Designing a nanobody against Pleckstrin homology domain-containing family J member 1

The binder covers a patch of Pleckstrin homology domain-containing family J member 1 where a helix near the N-terminus meets several strands, bordered by loops rich in charged side chains. It is a nanobody of 122 residues, and it reaches this surface with its three binding loops, CDR1, CDR2 and CDR3.

Target sequence: MRYNEKELQALSRQPAEMAAELGMRGPKKGSVVKRRLVKLVVNFLFYFRTDEAEPVGALLLEHCRVTQEEPSGFSISFLEDPERKYHFECCSEEQCQEWMAALRRARWVTSSCGGASSSTGMRSRR

Starting binder: EVQLVESGGGVVQPGGSLRLSCAASGFTLSDWYMYWYRQAAGIERELIASISYSGRTYYADSVKGRFTISRDNSENTMYLQMNSLRAEDTGLYYCVKGGSYFDFDEGSADVWGQGTLVTVSS

Folding the sequences together gives this model.
């Protein structure tokens, strides 16, 4: 799914599946953790400086891997660009698990996935 | 097809000025983050200026106050006005389009132009 910046700005104002202030560090060597308002909308993860209404960045959650790095920390990496890795710090292990689950679900958002969202038939090995 | 064609490079004396242009085709330039990068010999490409859909601008410290990024939406063209040029500004200057992800402070190159050479020498 391809969005230009104008469309991304508009999308960033839509109701979020999840939003929280998280620690975030980008892929550049020497980057440091910064506080960001992080907002999940469809298959985009927007991040904002905490005092600004326009996003400072957006990630398209396609062909990506969500990995737990610490009890309260996870990363998003991209299969086609392995050096492009973003780290996130949550306030708790529970928040980390909630974010990882939501991000993993967002990777498969399509019109067909939207139709199946009401299913609760979870299958697990006993 | 997305294409970016830079022009306006050349040889100029220290203290001089040049204006670079980037003609875009295959997309509406003003709907995307757009960037200028440069590459001097033996150095990695450096992000020097950015312009957003809303018209926000970013400049690297090395060019702040001397360079101005702008665009003309009716011509689908981006510009870099370079004033008070120095020998250190010599390099290949690239016009760059952002992609479907972005980071305003760190850049997010999707499509590169071929570059235009700027040489500052006496």
């Amino acid at each position: 799914m391809r969005y230009n910046e104008k469309e991304l700005q508009a999308l960033s104002r839509q109701p979020a599946e999840m939003a929280a202030e998280l620690g975030m560090r980008g892929p550049k060597k020497g980057s440091v953790v910064k506080r960001r308002l992080v907002k999940l909308v469809v298959n985009f993860l927007f991040y904002f400086r905490t005092d600004e209404a326009e996003p400072v960045g957006a990630l398209l959650l396609e062909h990506c891997r969500v990995t737990q790095e610490e009890p309260s920390g996870f990363s998003i990496s991209f299969l086609e660009d392995p050096e492009r890795k973003y780290h996130f710090e949550c306030c708790s292990e529970e928040q980390c698990q909630e974010w990882m689950a939501a991000l993993r679900r967002a990777r498969w958002v399509t019109s067909s996935c939207g139709g199946a969202s009401s299913s609760t038939g979870m299958r697990s090995r006993r | 097809e997305v294409q970016l064609v830079e022009s306006g490079g050349g040889v100029v004396q220290p203290g001089g000025s040049l204006r670079l242009s980037c003609a875009a085709s295959g997309f509406t330039l003003s709907d995307w983050y757009m960037y200028w990068y440069r590459q001097a010999a033996g150095i990695e490409r450096e992000l020097i200026a950015s312009i957003s859909y809303s018209g926000r601008t970013y400049y690297a410290d090395s060019v702040k106050g001397r360079f101005t990024i702008s665009r003309d939406n009716s011509e689908n063209t981006m510009y870099l006005q370079m004033n008070s040029l120095r020998a250190e500004d010599t390099g290949l200057y690239y016009c760059v389009k952002g992609g479907s992800y972005f980071d305003f402070d760190e850049g997010s190159a999707d499509v590169w132009g071929q570059g235009t050479l700027v040489t500052v020498s006496s």

Numbering runs sequentially along each chain and follows no antibody scheme. All structures and outcomes here are computed, and none is confirmed by experiment. Each round alters the running best, initially the starting binder, and is judged against it.

1. Q: Does pairing W32Q with Y101M sacrifice predicted binding strength? A: Yes, predicted strength falls, and both changes are dropped. Binder W32 rests against target Y3 and N4, and binder Y101 against target R84. Losing both rings may remove useful contact surface, but the variant cannot be placed reliably, so its contacts are unknown.

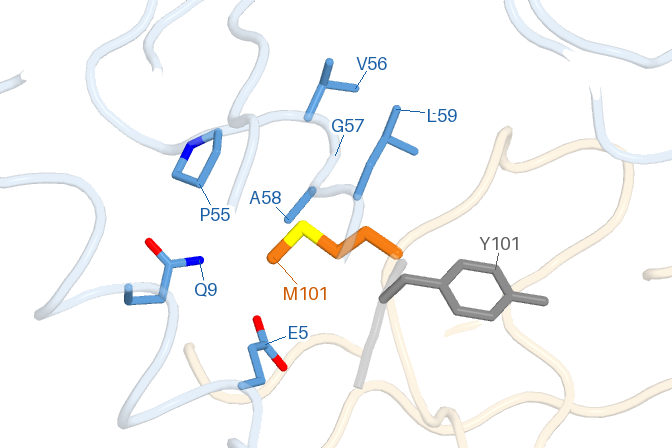
Y101M laid onto the earlier pose, with the old side chain gray, the new one orange and target residues, including E5 and P55 to L59, blue. The close-ups each come from a single predicted structure, whose polar contacts are dashed; the text goes by what most predictions agree on, which may be fewer bonds.

2. Q: True or false: D31P with Y101W makes a weaker predicted binder? A: True, it is modelled as weaker, and the start stays. The backbone of binder D31 hydrogen-bonds to those of target E5 and K6. Proline could distort that arrangement, or tryptophan could fit poorly beside target R84, but no trustworthy model of the complex separates these ideas.

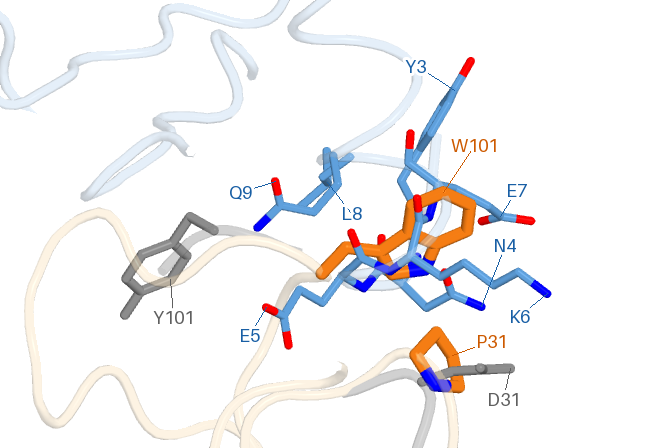
Y101W and D31P laid onto the earlier pose, with target Y3 to Q9.

3. Q: Is S52H with Y101L neutral for predicted binding? A: No, it is predicted to be detrimental and is set aside. Binder S52 only grazes target E5, while binder Y101 leans on target R84. The variant's position is uncertain, and neither change can be blamed alone.

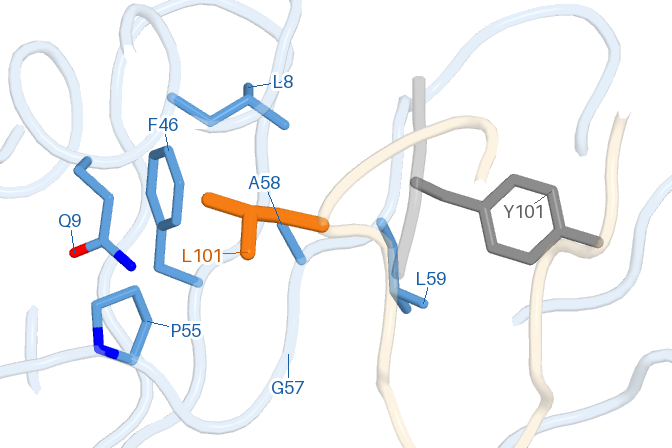
Y101L laid onto the earlier pose, with target L8, F46, A58 and L59.

4. Q: Do F102T and E106K together sacrifice predicted strength? A: Yes, computed binding weakens, so the start remains the running best. Binder F102 lies across target L8 and P55 to A58, a surface that threonine is probably too small to cover. Binder E106 brushes target P27 and K28, where lysine could be repelled. Both are inferences, since the variant has no dependable placement.

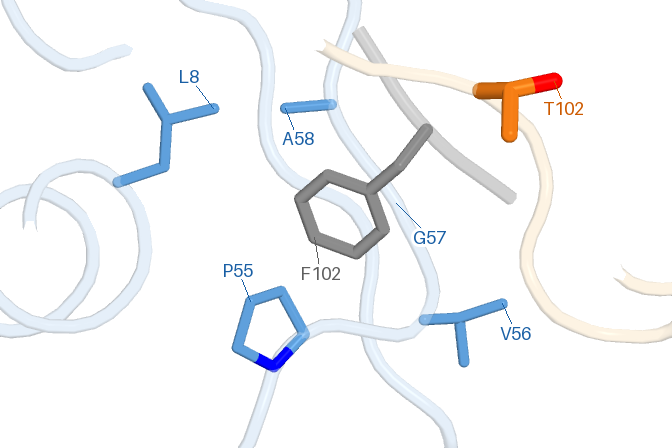
F102T with target L8 and P55 to A58.

5. Q: True or false: Y101K with F104A weakens predicted binding? A: False, it becomes far stronger in the prediction, and both changes are carried forward. Binder K101 still lies against target R84 despite their like charges, and binder A104 keeps the backbone hydrogen bond to target V56. Target E5 gains contact with binder F102 but loses a hydrogen bond to binder Y33. These contacts do not explain so large a gain.

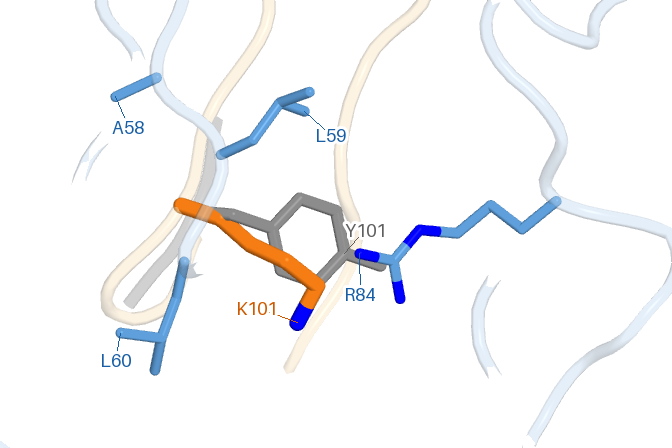
Y101K with target A58, L59, L60 and R84.

6. Q: Is S52K with E106Q neutral as far as modelled binding goes? A: No, the predicted loss is large, and the pair is discarded. In the running best, binder E106 touches target G26 and K28 and hydrogen-bonds to target S31, while binder S52 skims target E5 and E54. The lost negative charge or the bulkier lysine may be responsible, but the new contacts cannot be established.

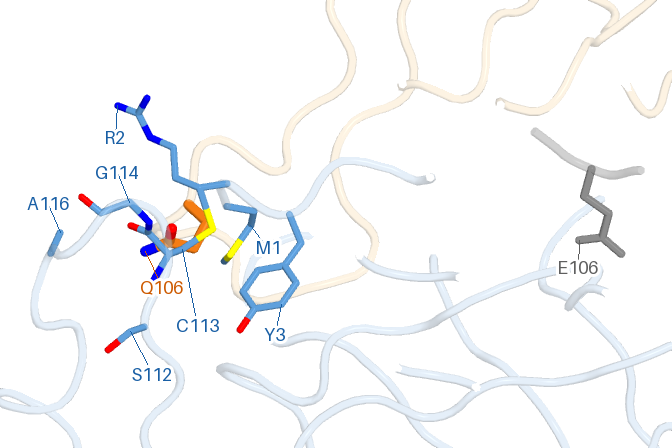
E106Q laid onto the earlier pose, with target M1 to Y3 and S112 to G114.

7. Q: Does R56Q with E106Y cost predicted strength? A: Yes, a great deal, and the running best stands. Binder R56 forms salt bridges with target E52 and E54, which neutral glutamine cannot make, and tyrosine at binder 106 removes an acid beside target K28. Poorer charge pairing is a plausible cause, though the variant's binding geometry is unresolved.

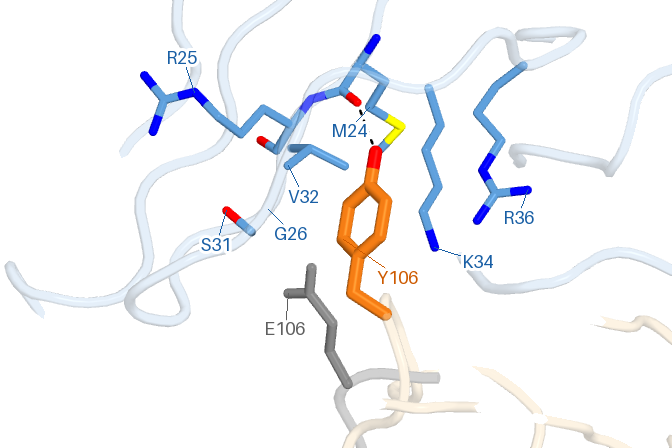
E106Y with target G26, S31, K34 and R36.

8. Q: True or false: W32Y with S100E gives a weaker binder in the model? A: True, it is predicted to be far weaker and is not kept. Binder W32 sits against target Y3 and N4, and binder S100 hydrogen-bonds to the backbone of that same Y3. Both changes may disturb the hold on the target's N-terminal segment, but no reliable structure shows how.

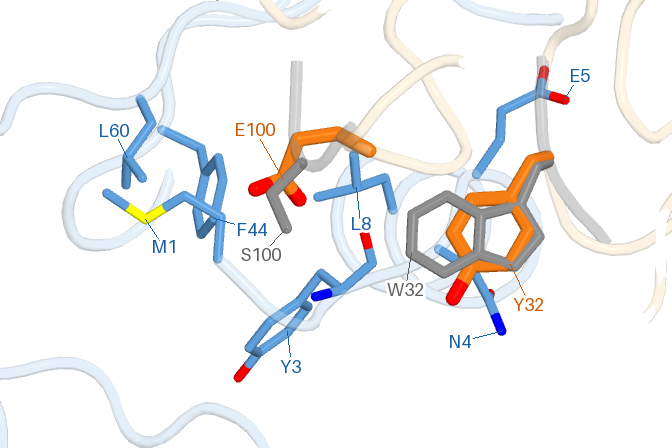
S100E and W32Y laid onto the earlier pose, with target Y3, N4, E5 and F44.

9. Q: Is G99E with F102L neutral for computed binding? A: No, it is predicted to be highly detrimental, so both are dropped. Binder G99 lightly touches target Y3, and glutamate there could crowd or stiffen CDR3. Leucine at binder 102 removes the ring spanning target E5, L8 and P55 to A58. With the variant's placement in doubt, either could be the cause.

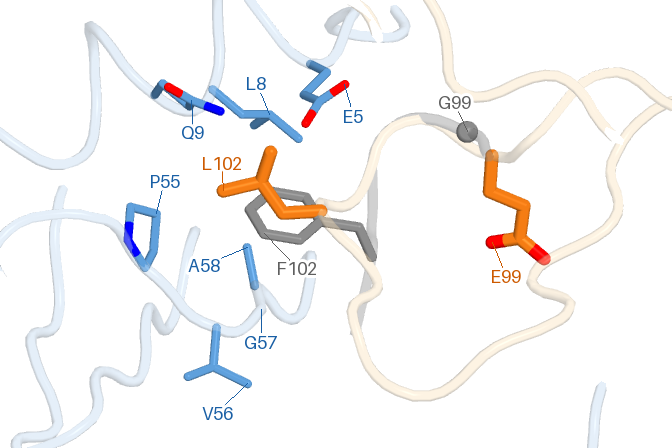
F102L and G99E with target E5, L8 and P55 to A58.

10. Q: Does S100Y with K101Y sacrifice predicted strength? A: No, predicted strength improves greatly, and this becomes the running best. Binder Y100 trades serine's hydrogen bond for packing against target R2 and Y3. The restored binder Y101 meets target R84 without a like charge. Elsewhere, binder Y33 gains a backbone hydrogen bond to target E5 and binder E106 reaches target P27, while binder D31 and W32 lose touch with target N4 and Y3 respectively. Aromatic rings stack well on arginine, which may help at both changed positions, but neither is tested alone.

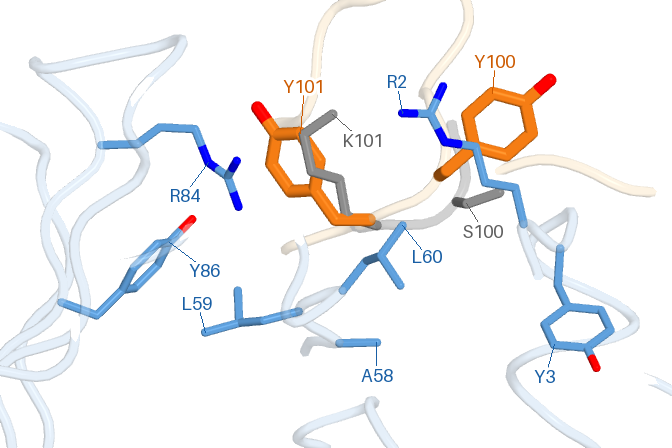
S100Y and K101Y with target R2, Y3, L59 and R84.

11. Q: True or false: Y101L alone makes a weaker predicted binder? A: True, it is modelled as far weaker, so tyrosine stays. The leucine settles against target L59 and L60 instead of R84, and binder E106 loses target P27. Tyrosine and lysine both reach target R84 in favored designs, which suggests that this contact matters more than simple hydrophobicity.

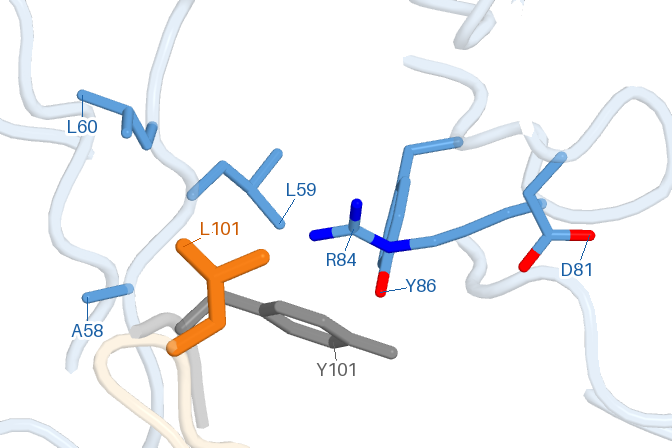
Y101L with target L59, L60, R84 and Y86.

12. Q: Is A104E a neutral change for predicted binding? A: No, it is predicted to be beneficial and joins the running best. Binder E104 keeps the backbone hydrogen bond to target V56, adds packing there and forms a salt bridge with target R49. Binder D105 gives up its own bridge to R49 and gains a backbone hydrogen bond to target K28. The neighboring acids appear to share out the target's positive charges usefully.

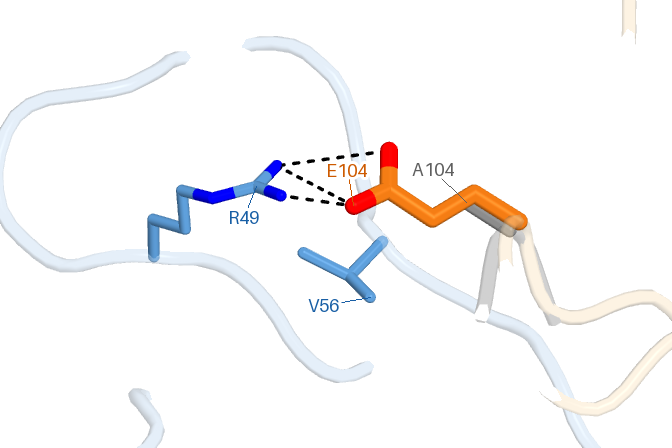
A104E with target R49 and V56.

13. Q: Does F102I sacrifice modelled strength? A: Yes, predicted binding weakens, and phenylalanine is retained. Isoleucine keeps the backbone hydrogen bond to target A58 and still touches target E5, L8 and G57, but misses P55 and V56. Binder D103 moves from target Y47 to Y86, and binder D105 loses its bond to target K28. The broad ring seems to fill this site better than a branched chain.

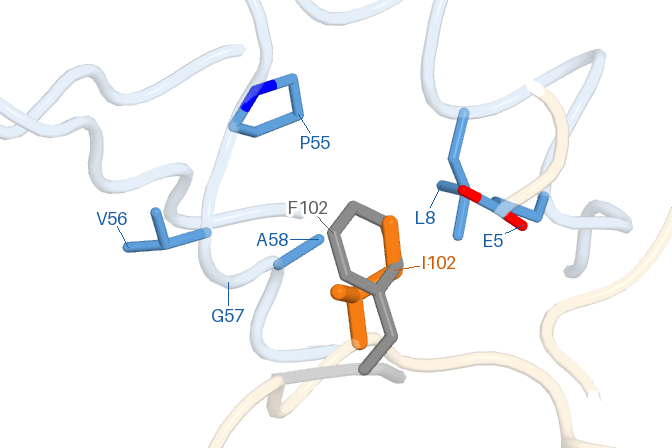
F102I with target E5, L8 and P55 to A58.

14. Q: True or false: F102K with D103L weakens computed binding? A: True, by a wide margin, and neither is kept. The binder shifts, leaving its K102 scarcely in contact with target E5 and L8. Binder L103 takes over part of the ring's former site, and the aspartate's hydrogen bond to target Y47 is gone. Binder Y101 leaves target R84 for R2 and Y3. The rearrangement suggests that this largely nonpolar site accommodates lysine poorly.

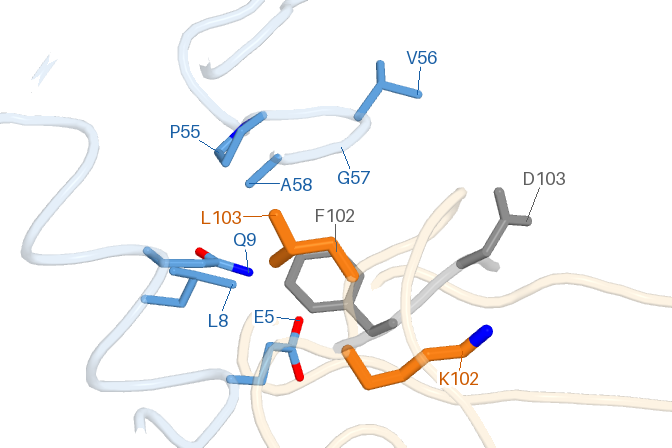
D103L and F102K, with the old binder laid onto the new pose beside target E5, L8 and P55 to A58.

15. Q: Is S52R with Y53K neutral for predicted binding? A: No, the modelled loss is large, and the pair is rejected. Binder S52 by now hydrogen-bonds to target E54. Arginine makes that a salt bridge and also bonds to the backbone of target P55, while binder K53 keeps tyrosine's contacts with target E5 and K6. However, binder D31 loses its hold on target K6, and binder Y33 its backbone hydrogen bond to target E5. The losses in CDR1 may outweigh the gains in CDR2.

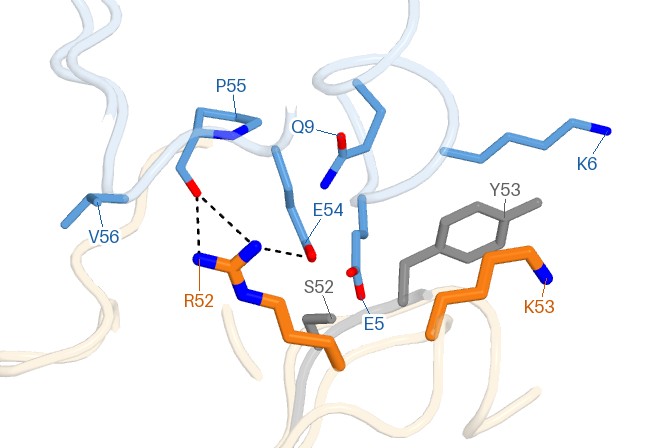
S52R and Y53K with target E5, K6, E54 and P55.

16. Q: Does E104R sacrifice predicted strength? A: Yes, binding is expected to weaken, so glutamate stays. Arginine preserves the contacts with target V56 and bridges to target E52, but replaces the salt bridge to target R49 with a like charge. Hydrogen bonds from binder S52 to target E54 and from binder D105 to target K28 also disappear. Together with round 12, this suggests that the position favors an acid.

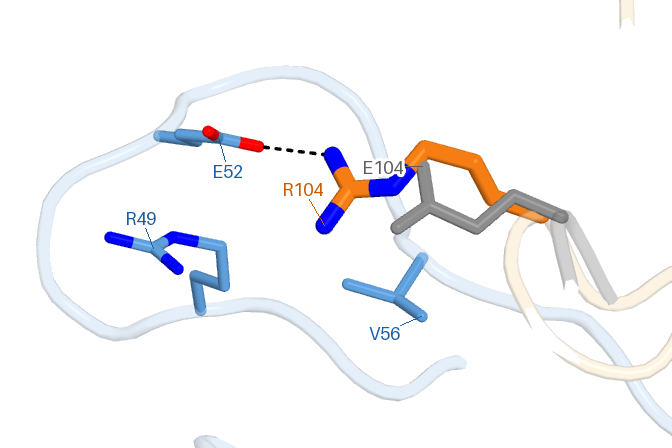
E104R with target R49, E52 and V56.

The best design overall comes from round 12 and is predicted to bind far better than the start, with a confidently modelled interface. Its net changes are S100Y and F104E, since position 101 returns to tyrosine.

Final binder: EVQLVESGGGVVQPGGSLRLSCAASGFTLSDWYMYWYRQAAGIERELIASISYSGRTYYADSVKGRFTISRDNSENTMYLQMNSLRAEDTGLYYCVKGGYYFDEDEGSADVWGQGTLVTVSS

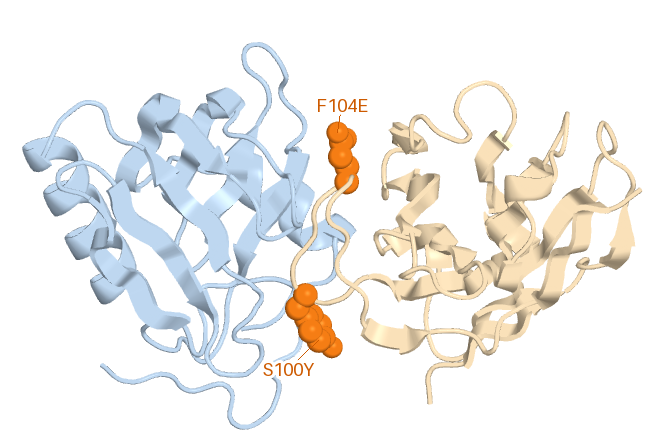
The whole final complex, with the target pale blue, the binder pale orange and the side chains from S100Y and F104E as orange spheres.

The predictions favor a CDR3 with an aromatic stretch followed by an acidic one. Binder Y100 covers target R2 and Y3, binder Y101 meets target L59 and R84, and binder F102 spans the target's helix and P55 to A58. Binder D103 then bonds to target Y47, binder E104 pairs with target R49, and binder D105 and E106 engage the region around target K28 and K34. Single changes directly support tyrosine at 101, phenylalanine at 102 and glutamate at 104, while the other preferences rest on paired changes and modelled contacts.

Outside CDR3, the favored design holds the target's N4 to K6 with binder D31, W32, Y33 and Y53, and meets target E52 and E54 with small polar S52 and S54 and positive R56. The predictions argue against aliphatic replacements for the rings at binder 101 and 102, against a positive charge at 104 and, less certainly, against bulk at 52 or loss of the acid at 106.